User: The target is a polyketide cyclase: MSRYGKRKTYEIRRNRWRIFMLNEINWPHDYLPGFTDNFASNEVIVRGINAEETFANLIDTSIWPTYYSNVADVEFDNTEGTKLAPDTRFRFKTFGFPIEAEITEFEAPHDGQPGRLAWHGWAEGDAEHRLDVIHAWLIEDLSEGRVRILTQESQKGKPAAELHEDPKDPMNIGHQEWVRGLAATVLAAHQA
The starting binder is a nanobody, numbered sequentially along its chain: QVQLQESGGGVVGPGGSLRLACAFSGRGARYMNYAWFRQTPGEERDFVAAINFYDGSTSYGDFVEGRFTITRDNAKNTVNLQMNFLKPEDTADYYCAASWDIRIEKYPLYWGQGTQVTVSS

Folding the sequences together gives this model.
């Protein structure tokens, strides 16, 4: 067994409680949660959709504004496409920041493995405007026709440190809208 | 914690002008988007104007019709609302609001105490 990303698999029991081991997002050392200026983790688990269709809707940036309105002006470098792919370089606006982004992890769900998507994001500027983040997603099928949608973001920069200190927790609120909106969009299409 | 203090309200005749100020302070305040809202007795708060933190872009409620201008002064830590050609219908309590979310008319996070504007007919 590999020591990194190690997971325990438990058999489903016929009693009233079950134990499952969930996959984790793999963090590069420089963005390890707890060592950066801000970290957010958001999750939903829903029934009636699957990881493949969920991942397909996640990578299609043209529909992001239809289910997460805190994103705008998505543009791709050197292409007219709207779907994320390995090494895609793109930009968008969120929380009033212009974000430059490059895909750093891209793995569609396959062979019982979770879907994974991550980008390095940054905003140029002086110390008061500079931002440097990794935003990562994990989408996996669970037992009983459920899907887990996890998104996490680890941020460096003075704006990130100030956001971290806000007691109203605005990033978690915003990213919860993102994960819920994605799930609802896929569910509506599936049930129709 | 973000704190917002409005000032500049008062009484003015129709066609007159007033300049409202919102002093902002506290951790994170300089990174927020700001807006003005107004409220008449018995009504819901109406969106007046907003200004974006990063690029200073602005938006206005339809009833403004070019009469009001929102500006931000980072040196003084204020957001201002210049109100010209005032009408009796502009009589209201005016509130400053702040949010990390650019959609501040839908997701205001912090509020000031308000300042009264009265346009006497």
């Amino acid at each position: 067994m590999s020591r990194y990303g190690k997971r325990k698999t438990y058999e489903i029991r016929r009693n009233r409680w079950r134990i499952f081991m969930l996959n984790e997002i793999n963090w590069p050392h420089d963005y390890l949660p707890g060592f950066t200026d801000n970290f957010a983790s958001n999750e939903v688990i829903v029934r009636g959709i699957n990881a493949e269709e969920t991942f397909a809707n996640l990578i299609d940036t043209s529909i992001w504004p239809t289910y997460y309105s805190n994103v705008a002006d998505v543009e791709f470098d050197n292409t007219e496409g709207t779907k994320l792919a390995p090494d895609t370089r793109f930009r968008f606006k969120t929380f009033g920041f212009p974000i430059e982004a490059e895909i750093t992890e891209f793995e569609a769900p396959h062979d019982g493995q979770p879907g994974r998507l991550a980008w390095h994001g940054w905003a140029e500027g002086d110390a008061e405007h500079r931002l440097d983040v990794i935003h990562a997603w994990l989408i996996e099928d669970l037992s009983e026709g459920r899907v887990r949608i996890l998104t996490q973001e680890s941020q460096k920069g003075k704006p990130a440190a100030e956001l971290h200190e806000d007691p109203k927790d605005p990033m978690n609120i915003g990213h919860q809208e993102w994960v819920r909106g994605l799930a609802a969009t896929v569910l509506a299409a599936h049930q129709a | 914690q973000v704190q917002l203090q409005e000032s500049g309200g008062g009484v003015v005749g129709p066609g007159g002008s007033l300049r409202l100020a919102c002093a902002f302070s506290g951790r994170g305040a300089r990174y927020m988007n700001y807006a003005w809202f107004r409220q008449t007795p018995g009504e819901e708060r109406d969106f007046v104007a907003a200004i974006n933190f990063y690029d200073g872009s602005t938006s206005y409620g339809d009833f403004v019709e070019g009469r009001f201008t929102i500006t931000r002064d980072n040196a003084k830590n204020t957001v201002n609302l210049q109100m010209n050609f005032l009408k009796p219908e502009d009589t209201a309590d005016y509130y400053c609001a702040a949010s990390w979310d650019i959609r501040i008319e839908k997701y205001p996070l912090y509020w000031g105490q308000g300042t009264q504007v009265t346009v006497s007919s």
What is the site like?

Expert: The target offers an aromatic patch at F95 and F97, a polar loop around S69 and N70, and acidic residues including E128, E162, E165 and D166. The binder's CDR1 lies along the acidic side, CDR2 meets target F97 and H129, and CDR3 reaches from the polar loop to target D166 and K168. Every structure here, and every gain, loss or neutral effect, is computed rather than measured.

User: Compare each design with the incumbent, the best so far. Tell me plainly whether Y31→W helps or harms binding.

Expert: Neither, really, as predicted. In CDR1, Y31 hydrogen-bonds to target E128 and rests against target P159 and E162. Tryptophan bonds to the E128 backbone instead and covers much the same surface, adding target K158. Either large aromatic seems to serve. The starting design remains the incumbent.

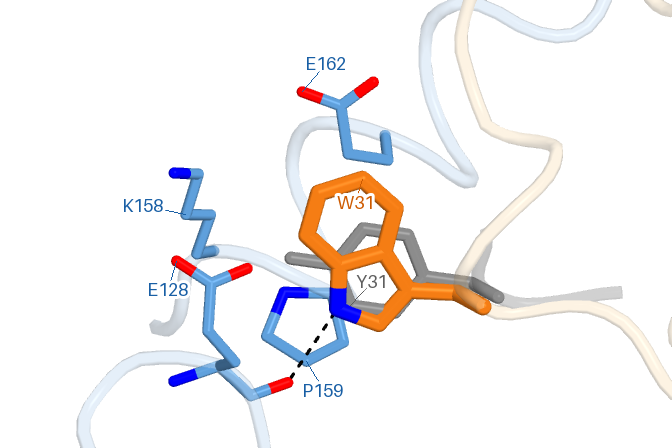
Y31→W, with the old side chain gray, the new one orange, and target E128, K158, P159 and E162 blue. In every panel, a dashed line is a polar contact in that particular model; the text goes by what most predictions agree on, which may be fewer bonds.

User: Say whether W100→N/I102→S raises binding.

Expert: It doesn't; predicted binding falls sharply, and the pair is dropped. In CDR3, W100 sits against target F95, E162, L163 and P170 and hydrogen-bonds to D166, while binder I102 only grazes target N70 and G96. The mutant cannot be placed reliably. Small polar side chains probably sacrifice hydrophobic packing, though neither mutation can be blamed alone.

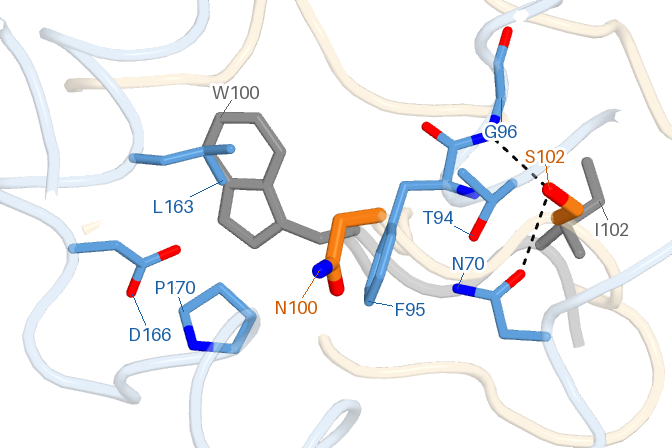
W100→N/I102→S beside target N70, F95, G96, L163, D166 and P170.

User: Does G28→E leave binding intact?

Expert: No, it severely impairs modelled binding, so glycine stays. The backbone of G28, in CDR1, hydrogen-bonds to target E162. With glutamate, no dependable pose emerges. A new side chain may crowd this close approach, and a negative one could also repel the nearby acids.

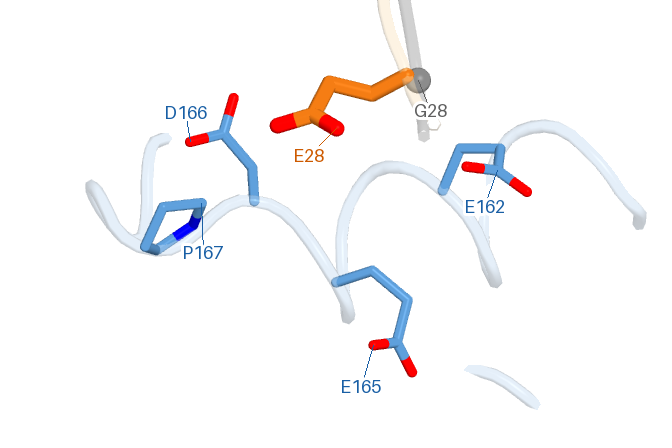
G28→E near target E162, E165, D166 and P167.

User: Does G28→R/F53→I help or harm?

Expert: It harms predicted binding, and the incumbent stands. Besides changing the glycine that bonds to target E162, it removes a CDR2 ring lying against target F97 and H129. The new pose is uncertain. Crowding at binder position 28, lost aromatic packing, or both could be responsible.

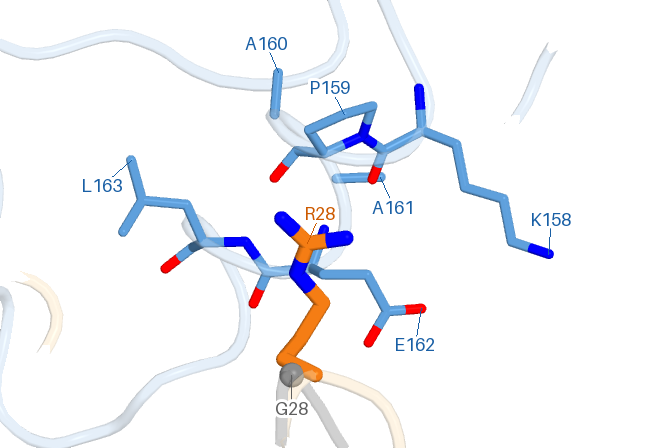
G28→R laid onto the incumbent's pose, beside target K158 through L163.

User: Say whether I104→V raises binding.

Expert: It does, in the prediction, and this design becomes the incumbent. The mutation trims a carbon from a CDR3 side chain. Neither version touches the target consistently, so the contacts don't explain the gain.

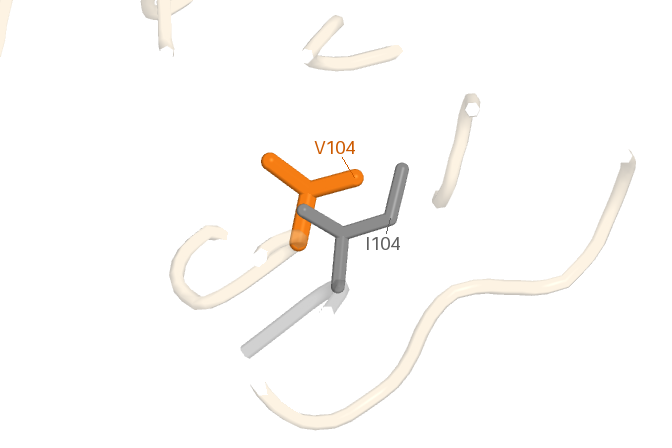
I104→V, with no target residue close enough to draw.

User: Does G28→L/Y110→P leave binding intact?

Expert: No, computed binding is far weaker, and neither mutation is kept. Y110, in CDR3, hydrogen-bonds to target D166 and leans on target K168, while binder G28 bonds to target E162. The mutant has no trustworthy pose. Proline removes both ring and hydroxyl and restricts the backbone, and leucine adds bulk where there was none; either could hurt.

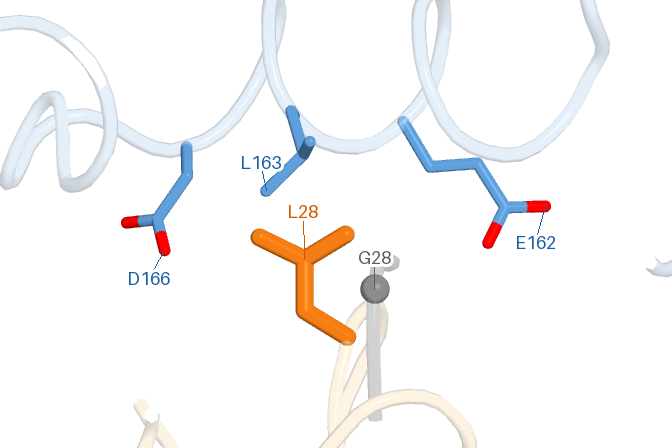
G28→L beside target E162, L163 and D166.

User: Tell me plainly whether L109→D helps or harms.

Expert: Neither, really: predicted binding holds level, and leucine stays. Both side chains at this CDR3 position touch target K168. Aspartate shows no salt bridge despite the opposite charges, which suggests a loose, undemanding contact.

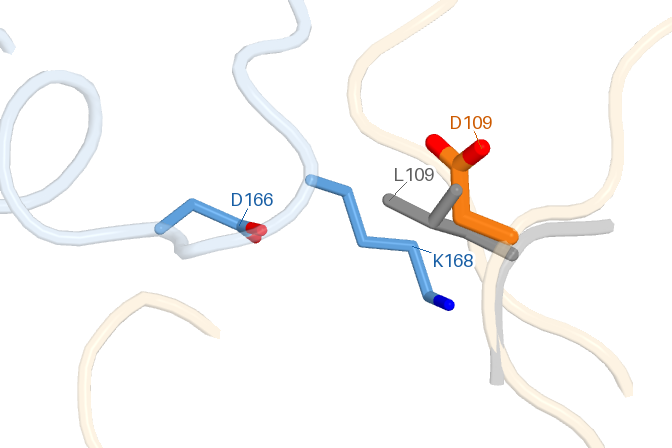
L109→D near target D166 and K168.

User: Does Y31→N/R103→Q raise binding?

Expert: It doesn't; it lowers modelled binding, and the pair is discarded. N31 trades tyrosine's hydrogen bonds to target E128 and packing around P159 for contact with target F97 and a bond to E162. In CDR3, Q103 bonds to the backbone of target S69, which arginine only brushes.

Elsewhere, binder D101 gains a bond to target S69 but nears the like-charged target E177. Binder G28 loses its bond to target E162, and binder I102 leaves target K93. The new bonds apparently don't repay these costs, though the mutations' separate shares are unknown.

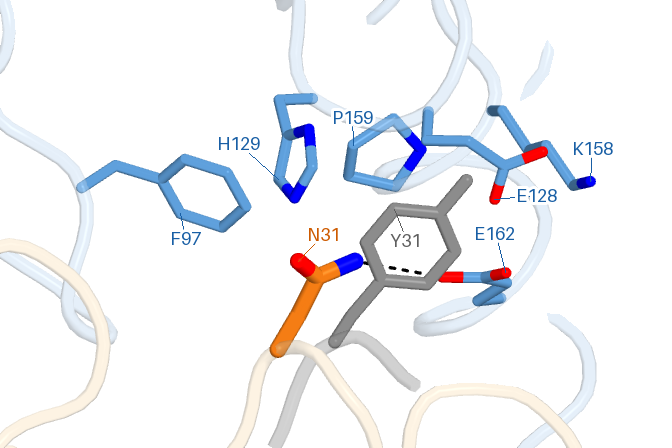
Y31→N among target F97, E128, P159 and E162.

User: Does R27→K leave binding intact?

Expert: Yes, predicted binding is essentially untouched, and the incumbent keeps arginine. In CDR1, R27 rests on target E162 and forms a salt bridge with E165. Lysine keeps that bridge and shifts its packing to target E165, so either positive side chain seems adequate.

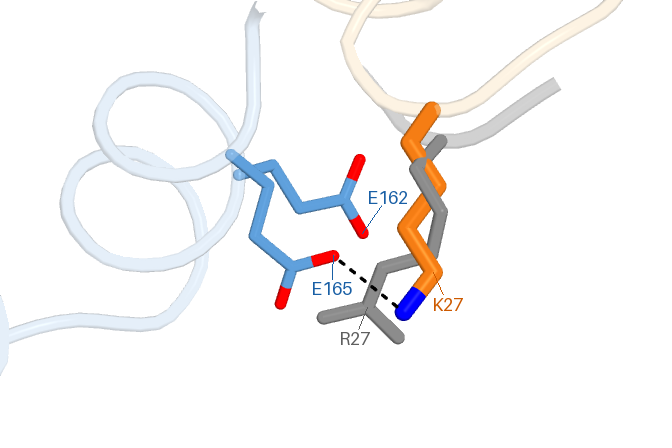
R27→K beside target E162 and E165.

User: Does W100→K help or harm?

Expert: It harms computed binding greatly, so tryptophan stays. No reliable pose remains. Lysine might seem suited to target E162 and D166, but its flexible chain probably cannot replace a broad ring against target F95, L163 and P170. This single mutation shows that W100 matters in its own right.

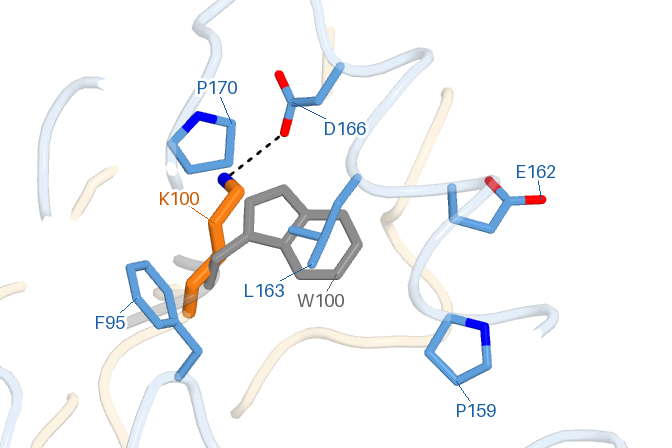
W100→K among target F95, E162, L163, D166 and P170.

User: Say whether R103→Y/Y110→F raises binding.

Expert: It doesn't; expected binding drops steeply, and the incumbent is unchanged. Tyrosine puts a rigid ring where R103 skims target S69, and phenylalanine removes the hydroxyl that Y110 offers target D166. Losing that hydrogen bond is a plausible cause, but with paired mutations and an unresolved pose, that remains an inference.

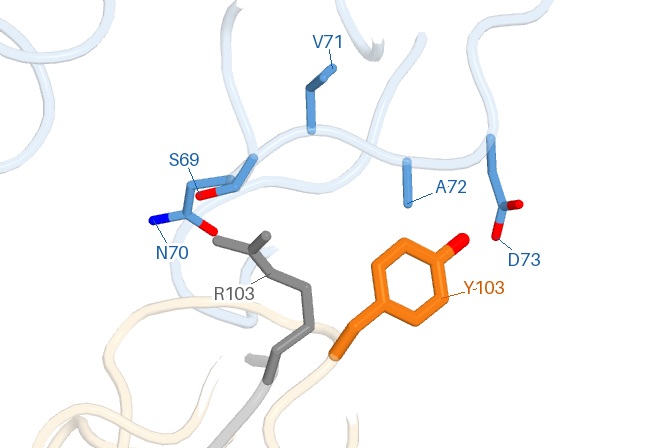
R103→Y beside target S69 through D73.

User: Does N52→D/D101→H leave binding intact?

Expert: Yes, and it greatly improves predicted binding, making this the incumbent. In CDR2, N52 has no lasting target contact, whereas aspartate forms a salt bridge with target K93. In CDR3, D101 simply rests against target N70, whereas histidine touches both S69 and N70, hydrogen-bonding to the serine and the asparagine's backbone. Charge pairing and a closer polar fit may both contribute.

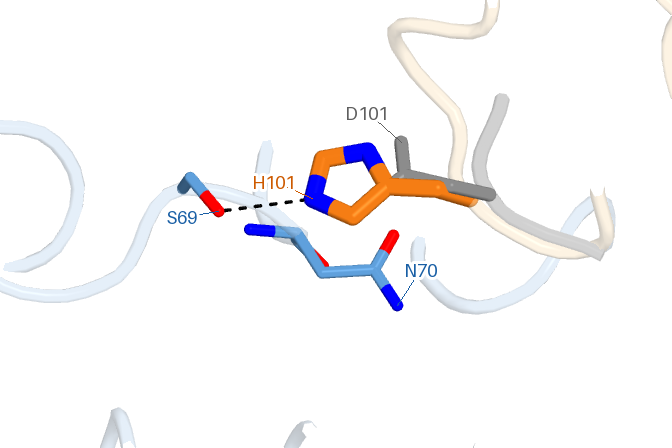
D101→H beside target S69 and N70.

User: Tell me plainly whether G28→R/D52→N helps or harms.

Expert: It harms modelled binding badly, and both mutations are dropped. R28 replaces glycine's backbone bond with a bond to the backbone of target E162 and a salt bridge to D166, while binder N52 gives up the bridge to target K93.

Other contacts shift: binder Q1, Y54 and Y107 pick up target P167, H129 and S69, respectively, while binder R27, W100 and I102 lose packing against target E165, E162 and V71. The lost bridge, the rearrangement, or both seem to outweigh what arginine adds.

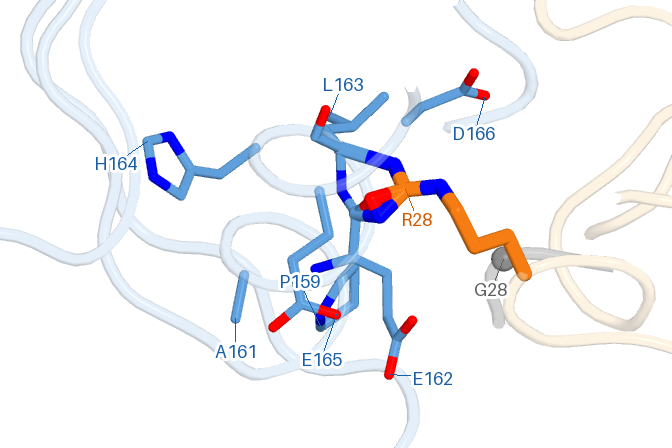
G28→R near target E162, L163, E165 and D166.

User: Does H101→N/L109→D raise binding?

Expert: It doesn't; predicted binding is flat, so the incumbent stays. N101 keeps the hydrogen bond to target S69 and contact with N70, but lacks histidine's bond to the N70 backbone. Binder D109 still touches target K168, and binder R103 settles against target S69. Since L109→D alone is neutral in an earlier design, asparagine looks like a fair substitute for histidine.

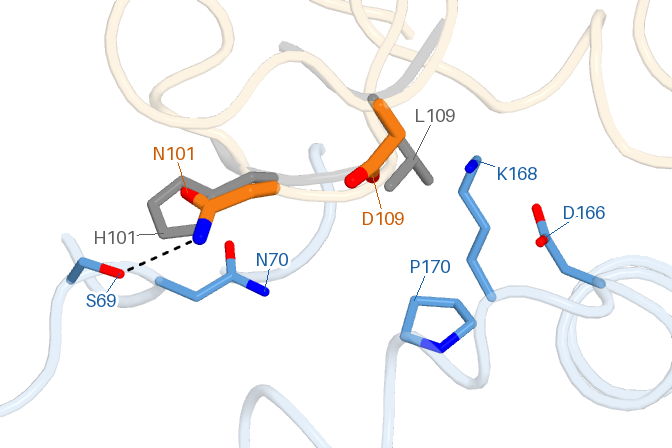
H101→N/L109→D with target S69, N70, D166 and K168.

User: Does Y31→H/H101→T leave binding intact?

Expert: No, it is predicted to impair binding heavily, and the pair is not kept. The mutant finds no convincing pose. Histidine may cover target E128, P159 and E162 less well than tyrosine, and short, branched threonine may miss the bonds to target S69 and N70. The two effects cannot be separated.

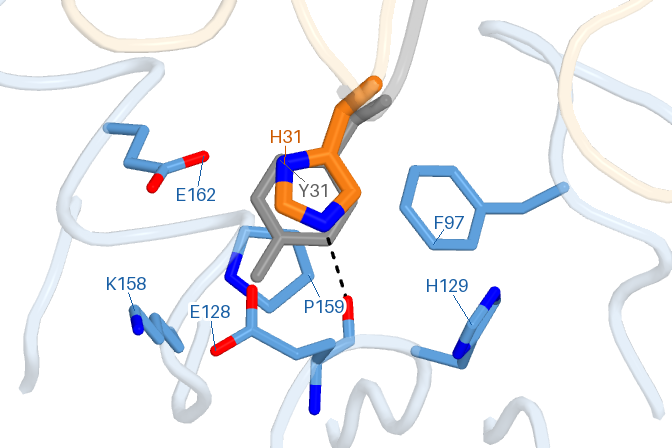
Y31→H among target F97, E128, P159 and E162.

User: Which design is best overall?

Expert: The one carrying N52→D/D101→H/I104→V, with far better predicted binding than the start and a confidently modelled interface: QVQLQESGGGVVGPGGSLRLACAFSGRGARYMNYAWFRQTPGEERDFVAAIDFYDGSTSYGDFVEGRFTITRDNAKNTVNLQMNFLKPEDTADYYCAASWHIRVEKYPLYWGQGTQVTVSS

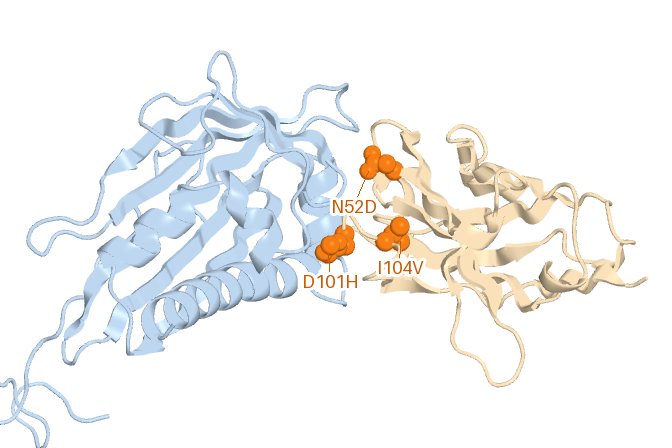
The final complex, with the target pale blue, the binder pale orange, and side chains that differ from the start as orange spheres.

User: What does this target want from a binder?

Expert: The predictions favor tryptophan at binder position 100, covering target F95, L163 and P170 while bonding to D166. In CDR1, they favor glycine at 28 beside target E162, a large aromatic at 31, and arginine or lysine at 27 facing target E165.

They also favor aspartate at binder position 52, which joins binder D55 in pairing with target K93, together with histidine or asparagine at 101 to bond with target S69. Valine at 104 helps for reasons the contacts don't reveal, and 109 accepts leucine or aspartate. Binder F53 on target F97, binder I102 along target N70 to A72, and binder Y110 on target D166 look worth keeping, though that evidence comes only from paired mutations.

The predictions argue against adding a side chain at 28, shrinking the interface aromatics, or trading broad packing for a charge merely because the target is acidic nearby.